Researcher: The target is a bacterial tRNA 5-carboxymethoxyuridine methyltransferase, or possibly one domain of it: MNFDKYAKEWDNEARINRASLIVEEIKKAIPLDKSYSAMEFGCGTGLISFNLQNEFKRITLVDASEGMIEVVNSKINRYKVDNMKAKKLDIFKEPLKEKYDVIYTSMVLHHIEDTKKIVKIFYDYLNEGGYLCIVDLNTEDGSFHASEKDFHGHNGFDQEEFKKILMSTGFKKTESKTFFEDKKNMAGKDIEYSLFILKGEK

The starting binder is this nanobody: EVQLVESGGGLVQAGESLRLSCAASGSIYGIRSMGWYRQPPGKQREGVAAIFADDGTVYAESVKGRFAISKANAKNTVYLQMNSLRPEDTAVYYCKVVGVFSLYWGQGTQVTVSS

Computed backbone of the complex, before any changes:
């Protein structure tokens, strides 16, 4: 098909498709209960939470970027979503005011240098019996971010090592699996990557 | 819970026409595009036609001039008029709808064109 005129729509479709696959895995990994309050850490433009809107009583979307929060708020208003709110927050500097039954985060933690610290923060903000759900990159050889000059995060995670971090923090029933593989074009090369989902219960 | 319900497939002879339809059951936040894909026997799924929110259309080269995509926005329904069918058009045809937050696929409908 001739996509020159609609190139931006094809790129948007790819992002929406990946978010849909991530949402399906989150739904399989944790109990969906309409009495639950949930928090998404690093919500971006909100694709994950908008797809989970009907699964929980309320969802708080957290991001450190004012620009992302403005986009999410615009969507909440435009589509009249009454059980979601967005909050600009640096979770390392400001405490959350409440605890949640579910915390989920997708494609964010590889940008966070101190994995143990962020996992402990999530643990502290979960109610007893609550669930943490993480979707992120499996370990790769560093080529995924090779074009990023100031990258200070991780080149993905080893699932067994990440599970140990959850268990040492106090999580139980930790489980993980790889569910998605794809290619990213980098300077004329296709770089393969894969995603895992990891859950733990408080 | 969005489900796409496809209809209109079947067995026809070369040169004949079929009209596929696909209706969305349930609510979809803002539709960005709707389209048709097909999977010929033993081959990968390929794009056939798409229609966008501005009513712009795109077609695969192999179907231009023979197939026409259209939509009924009030019904969240997309159509594919397939004229001058050829044996090479034999495939399972899939409907796809892209919303602002998610995309959806139909279960597929078989189109078989005999020579």
């Amino acid at each position: 098909m001739n996509f020159d005129k609609y190139a931006k729509e094809w790129d948007n479709e790819a992002r929406i498709n990946r978010a849909s696959l991530i949402v399906e895995e989150i739904k399989k990994a944790i109990p969906l209960d309409k009495s639950y309050s949930a928090m998404e850490f690093g919500c971006g433009t909100g694709l994950i939470s908008f797809n989970l809107q009907n699964e929980f009583k309320r969802i708080t979307l957290v991001d450190a970027s004012e620009g992302m929060i403005e986009v999410v708020n615009s969507k909440i208003n435009r589509y009249k979503v009454d059980n979601m709110k967005a909050k600009k927050l640096d979770i390392f500097k400001e405490p959350l005011k409440e605890k949640y039954d579910v915390i989920y985060t997708s494609m964010v933690l590889h940008h966070i240098e101190d994995t143990k610290k962020i996992v402990k923060i999530f643990y502290d903000y979960l109610n007893e019996g609550g669930y943490l759900c993480i979707v992120d990159l499996n370990t790769e050889d560093g080529s995924f971010h090779a074009s990023e000059k100031d990258f200070h995060g991780h080149n993905g995670f080893d699932q067994e090592e990440f599970k140990k971090i959850l268990m040492s923090t106090g999580f139980k029933k930790t489980e993980s699996k790889t569910f998605f593989e794809d290619k990213k074009n980098m300077a004329g090369k296709d770089i393969e990557y894969s995603l895992f989902i990891l859950k733990g219960e408080k | 819970e969005v489900q796409l319900v496809e209809s209109g497939g079947g067995l026809v002879q070369a040169g004949e026409s079929l009209r596929l339809s696909c209706a969305a059951s349930g609510s979809i936040y803002g539709i960005r595009s709707m389209g048709w894909y097909r999977q010929p026997p033993g081959k990968q799924r390929e794009g056939v036609a798409a229609i966008f929110a501005d009513d712009g259309t795109v077609y695969a080269e192999s179907v231009k001039g023979r197939f026409a995509i259209s939509k009924a926005n009030a019904k969240n329904t997309v159509y594919l008029q397939m004229n001058s069918l050829r044996p090479e058009d034999t495939a399972v045809y899939y409907c796809k709808v892209v919303g602002v937050f998610s995309l959806y696929w139909g279960q597929g409908t078989q189109v078989t064109v005999s020579s």

Where do they meet?

Modeller: At a mostly helical site. Numbering runs sequentially along each chain, not by an antibody scheme. The binder's CDR2 lies against target Tyr6, Glu9 and Trp10, while CDR1 reaches target Glu9, Asn12, Gln53 and Tyr79. In CDR3, Lys96 pairs with target Glu13, and Phe101 nestles among target Leu47, Phe50, Lys75 and Tyr79. These structures, and every verdict on binding, are computed rather than measured.

Researcher: Take Arg32 to Asn with Asp55 to Gly. In CDR1, Arg32 forms a salt bridge with target Glu9 and touches Asn12, while Asp55 in CDR2 has no stable partner. Would this mutant bind any differently?

Modeller: No, essentially no differently in the prediction, so the starting design remains the parent sequence. Asn32 only grazes target Asn12 and Ile16, and Gly55 makes no lasting contact. The salt bridge seems dispensable, at least in this combination.

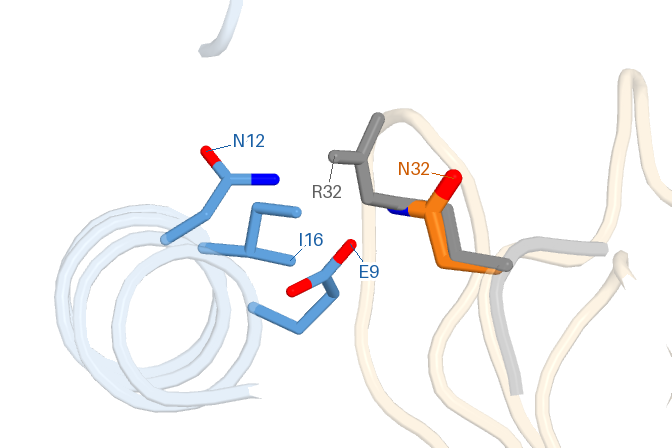
Arg32 to Asn, with the old side chain in gray, the new one in orange, and target Glu9, Asn12 and Ile16 in blue. Here and below, any dashes link polar atoms that lie close in one sampled model; the text goes by what most predictions agree on, which may be fewer bonds.

Researcher: Ser33 in CDR1 has no steady contact, and Val100 in CDR3 rests on target Tyr79. Would Ser33 to Lys with Val100 to Ala compromise the hold?

Modeller: Unlikely; the hold is predicted to tighten, and both swaps enter the parent sequence. Lys33 lies along target Trp10 and forms a salt bridge with Glu13, while Ala100 still meets target Tyr79. Binder Tyr29 loses its hydrogen bond to target Gln53, and binder Arg32 leaves target Asn12. Lysine's long, positively tipped chain plausibly suits an aromatic ring beside an acid, though neither swap can be credited alone.

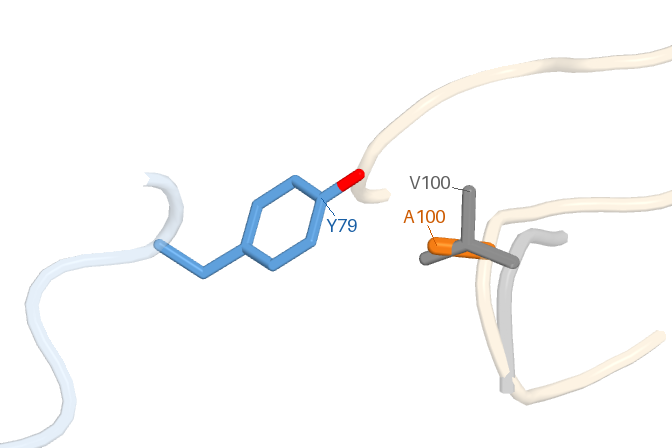
Val100 to Ala, beside target Tyr79.

Researcher: Gly30 in CDR1 brushes target Tyr79, and Asp54 in CDR2 sits against target Tyr6 and hydrogen-bonds to it. What does Gly30 to Lys with Asp54 to Glu do to the strength of the complex?

Modeller: It is predicted to weaken it greatly, so the parent sequence stays. No reliable pose emerges to show new contacts. Glutamate may be too long for that hydrogen bond, or CDR1 may need glycine's small size and flexibility.

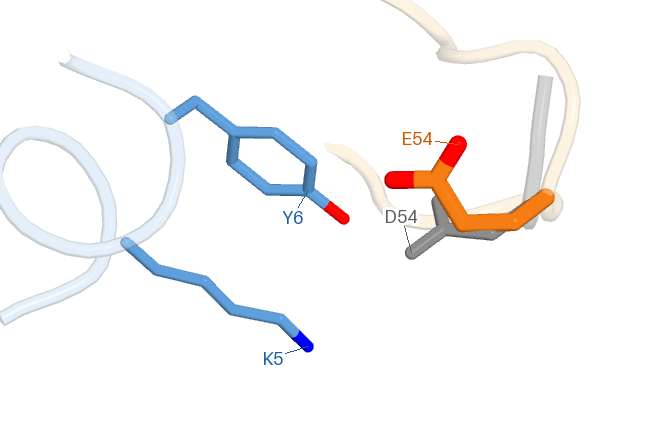
Asp54 to Glu, laid onto the parent sequence's pose, with target Lys5 and Tyr6.

Researcher: Lys96 in CDR3 makes a salt bridge with target Glu13. Is Lys96 to Arg something I'd regret ordering, binding-wise?

Modeller: Not really; predicted binding is about the same, and the parent sequence keeps lysine. Arg96 makes the same bridge, and binder Leu103 gains contact with target Glu13. Either positive side chain appears to serve.

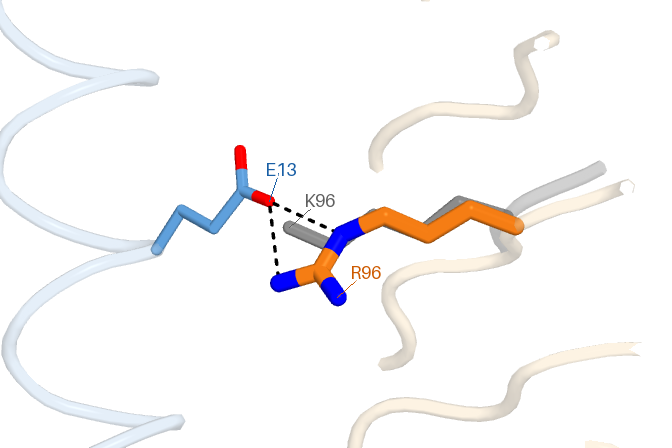
Lys96 to Arg, beside target Glu13.

Researcher: Val58 in CDR2 touches target Asn2 and Tyr6. Would Val58 to Phe bind any differently from the parent sequence?

Modeller: No, computed binding hardly moves, and valine stays. Phe58 meets target Phe3 and Trp10 instead, probably trading one set of contacts for another of similar worth.

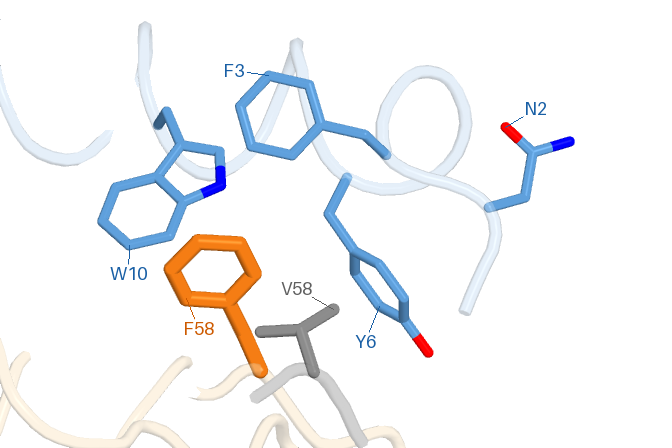
Val58 to Phe, with target Asn2, Phe3, Tyr6 and Trp10.

Researcher: In CDR3, Phe101 lies against target Phe50 and Tyr79, with a backbone hydrogen bond to Asn51. Binder Leu103 covers target Ile16 and Asn17. Would Phe101 to Thr with Leu103 to Ser compromise the hold?

Modeller: Yes, severely, according to the prediction, and neither swap is kept. The mutant cannot be placed with confidence. Two small polar side chains probably cannot replace the lost hydrophobic packing, though I can't say which loss matters more.

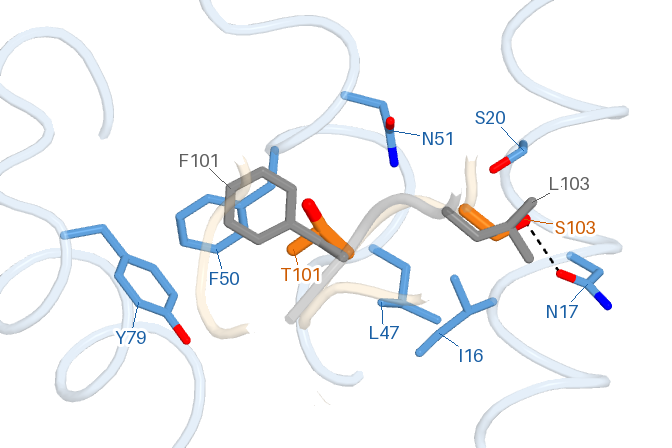
Phe101 to Thr and Leu103 to Ser, with target residues including Ile16, Asn17, Phe50, Asn51 and Tyr79.

Researcher: Ala50 in the binder's CDR2 makes no consistent contact. What does Ala50 to His do to the strength of the complex?

Modeller: It strengthens the modelled complex, so His50 joins the parent sequence. The new ring settles against target Trp10, and binder Arg32 regains target Asn12. Histidine likely spans a gap to the indole that alanine is too short to cross.

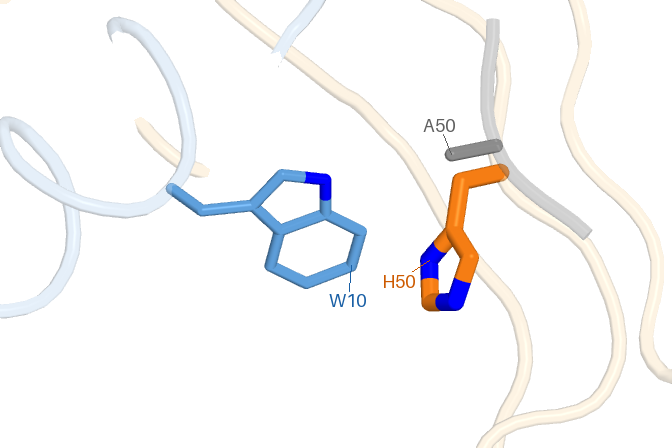
Ala50 to His, beside target Trp10.

Researcher: In CDR3, Gly99 skims target Ile16, and Ser102 hydrogen-bonds to target Asn51. Would I regret ordering Gly99 to Tyr with Ser102 to Ala?

Modeller: Probably; predicted binding gets far worse, and the parent sequence stands. There is no trustworthy pose to inspect. Alanine lacks serine's hydrogen-bonding hydroxyl, and tyrosine may crowd or distort the loop, so either swap could be responsible.

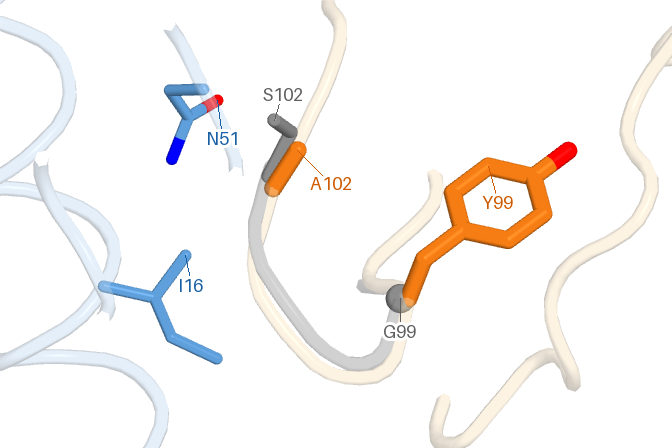
Gly99 to Tyr and Ser102 to Ala, with target Ile16 and Asn51.

Researcher: Binder Asp54 still touches and hydrogen-bonds to target Tyr6. Would Asp54 to Trp, by itself, leave the nanobody binding any differently?

Modeller: Yes, it is expected to bind far more weakly, so aspartate stays. This mutant has no dependable pose either. The position probably needs a short polar side chain facing target Tyr6, which would also fit the mutant carrying the longer glutamate.

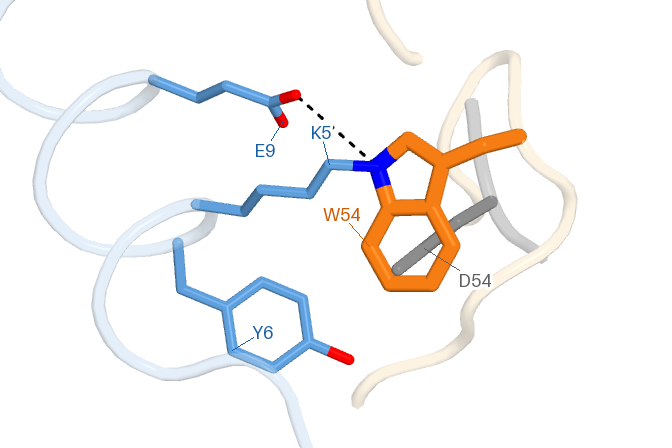
Asp54 to Trp, with target Lys5, Tyr6 and Glu9.

Researcher: Binder Arg32 pairs with target Glu9 and leans on Asn12. Would Arg32 to Tyr be likely to compromise the hold?

Modeller: Yes, the predicted hold loosens, and the swap is dropped. Tyr32 touches target Glu9 and Ile16 and hydrogen-bonds to the backbone of Glu13. The lost salt bridge is an incomplete explanation, since the asparagine mutant manages without it. The bulky ring may simply fit less comfortably.

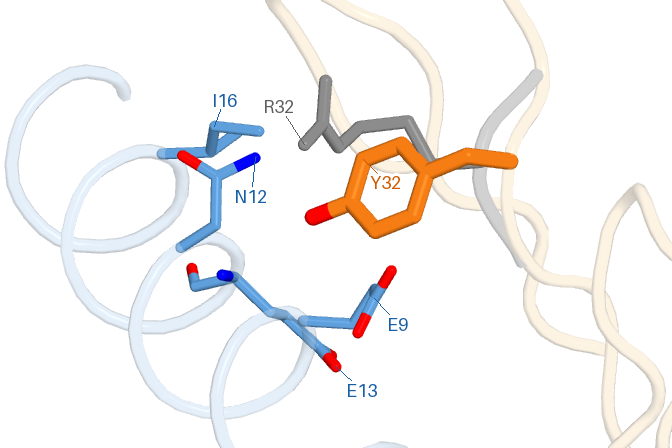
Arg32 to Tyr, with target Glu9, Asn12, Glu13 and Ile16.

Researcher: Binder Phe101 sits against target Phe50 and Tyr79, with its backbone hydrogen bond to Asn51. What does Phe101 to Trp do to the strength of the complex?

Modeller: It is computed to strengthen it, and Trp101 goes into the parent sequence. It keeps those interactions and also presses against target Asn51. The larger aromatic ring probably fills this largely hydrophobic patch more completely.

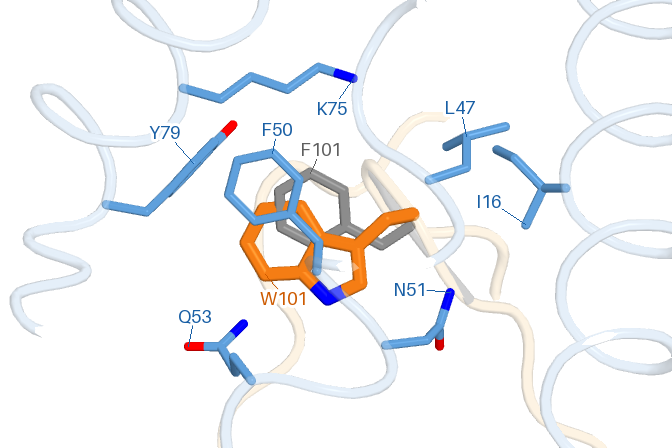
Phe101 to Trp, with target residues including Leu47, Phe50, Asn51 and Tyr79.

Researcher: Binder Gly30 just reaches target Tyr79, and binder Val58 rests on target Tyr6. Is Gly30 to Val with Val58 to Phe an order I'd regret?

Modeller: Probably; modelled binding falls sharply, so neither is carried forward. Val30 lies against target Tyr79, Phe58 meets target Met1, Tyr6 and Trp10, and binder Arg32 loses target Asn12. I suspect the glycine swap, since Phe58 alone is neutral in an earlier background. But that background lacks binder His50, which also touches target Trp10, so the cause is uncertain.

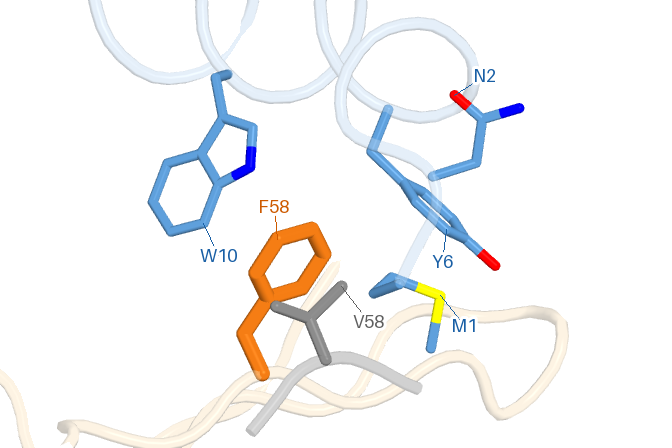
Val58 to Phe, with target Met1, Asn2, Tyr6 and Trp10.

Researcher: With binder Arg32 on target Glu9 and Asn12, and binder Val58 on target Tyr6, would Arg32 to Ser with Val58 to Tyr bind any differently?

Modeller: Yes, more weakly by prediction, leaving the parent sequence as it is. Neither new residue keeps a stable contact, and binder Lys33 comes away from target Trp10. The combined loss of packing may explain it.

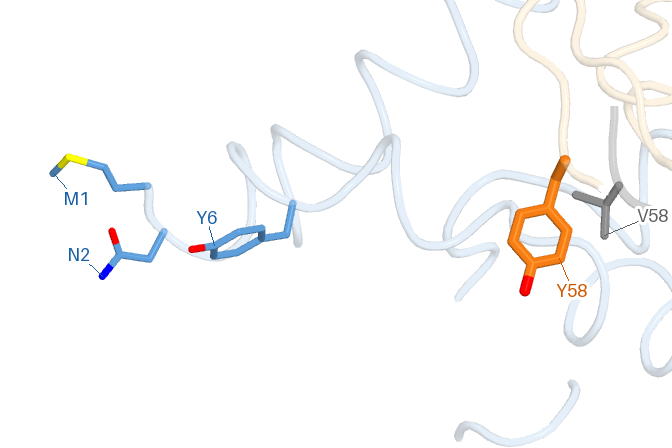
Val58 to Tyr, with target Met1, Asn2 and Tyr6.

Researcher: In CDR1, Tyr29 lies against target Tyr79, while Arg32 bridges to target Glu9 and touches Asn12. Would Tyr29 to Lys with Arg32 to Pro compromise the hold?

Modeller: Unlikely; the hold is expected to tighten, and the parent sequence takes both. Lys29 has no steady partner, and Pro32 only grazes target Glu9. Binder Leu103 gains target Glu13, while binder Phe52 loses target Trp10. These contacts don't explain the gain. Proline might stiffen the loop in a useful shape, but its effect can't be separated from the lysine's.

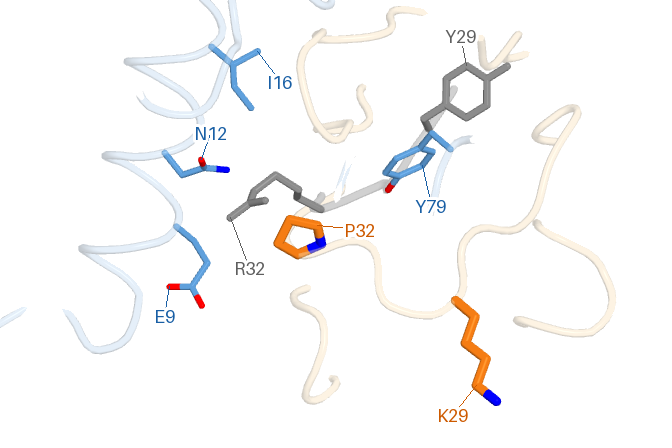
Tyr29 to Lys and Arg32 to Pro, with target Glu9, Asn12, Ile16 and Tyr79.

Researcher: Leu103 in CDR3 now covers target Glu13, Ile16 and Asn17. What does Leu103 to Lys do to the strength of the complex?

Modeller: It weakens the predicted complex drastically, so leucine stays. No convincing pose results. Despite the nearby acid, this spot probably needs a nonpolar side chain against target Ile16, consistent with the mutant carrying serine here.

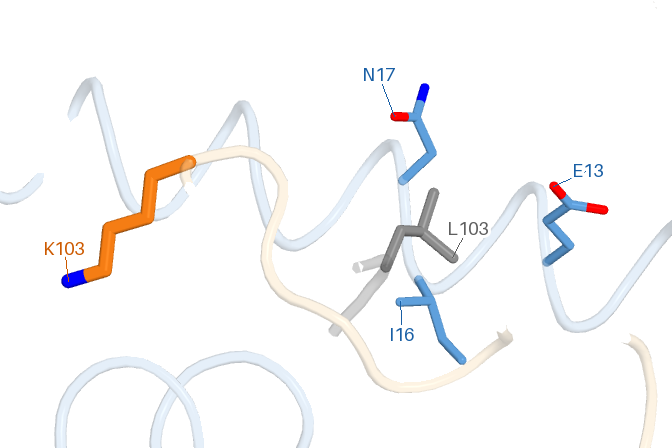
Leu103 to Lys, laid onto the parent sequence's pose, with target Glu13, Ile16 and Asn17.

Researcher: Which design comes out best overall?

Modeller: The one carrying Tyr29 to Lys, Arg32 to Pro, Ser33 to Lys, Ala50 to His, Val100 to Ala and Phe101 to Trp: EVQLVESGGGLVQAGESLRLSCAASGSIKGIPKMGWYRQPPGKQREGVAHIFADDGTVYAESVKGRFAISKANAKNTVYLQMNSLRPEDTAVYYCKVVGAWSLYWGQGTQVTVSS

It is predicted to bind far better than the start, with a confidently modelled interface.

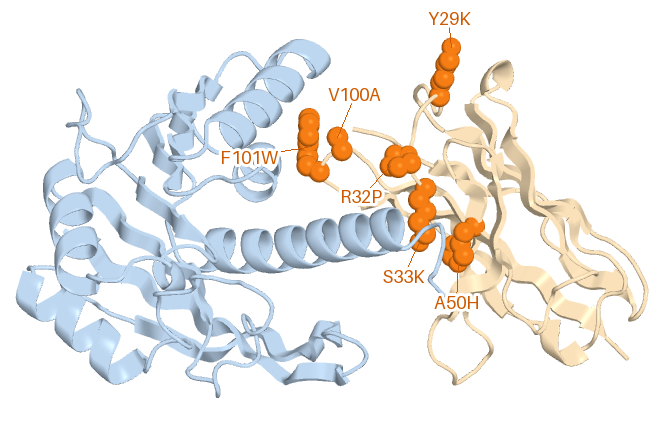
The whole final complex, with the target in pale blue, the binder in pale orange and the side chains that differ from the start as orange spheres.

Researcher: So what does this target want from a binder?

Modeller: In CDR3, the predictions favor a large aromatic, Trp101, against target Leu47, Phe50, Asn51 and Tyr79. Beside it, Ser102 offers a hydrogen bond to target Asn51, and nonpolar Leu103 covers target Ile16 and Asn17. They also favor positive side chains at binder positions 33 and 96 around target Glu13, with binder His50 and Lys33 against target Trp10. The binder's short, acidic Asp54 engages target Lys5 and Tyr6, and binder Phe52 and Val58 add packing around that tyrosine.

They argue against a bulky ring at binder position 32 or 54 and against lysine at 103. Binder Gly30 and Gly99 are best left alone, though that evidence comes only from paired swaps. A larger residue at binder position 58 shows no predicted benefit, and the salt bridge to target Glu9 appears optional.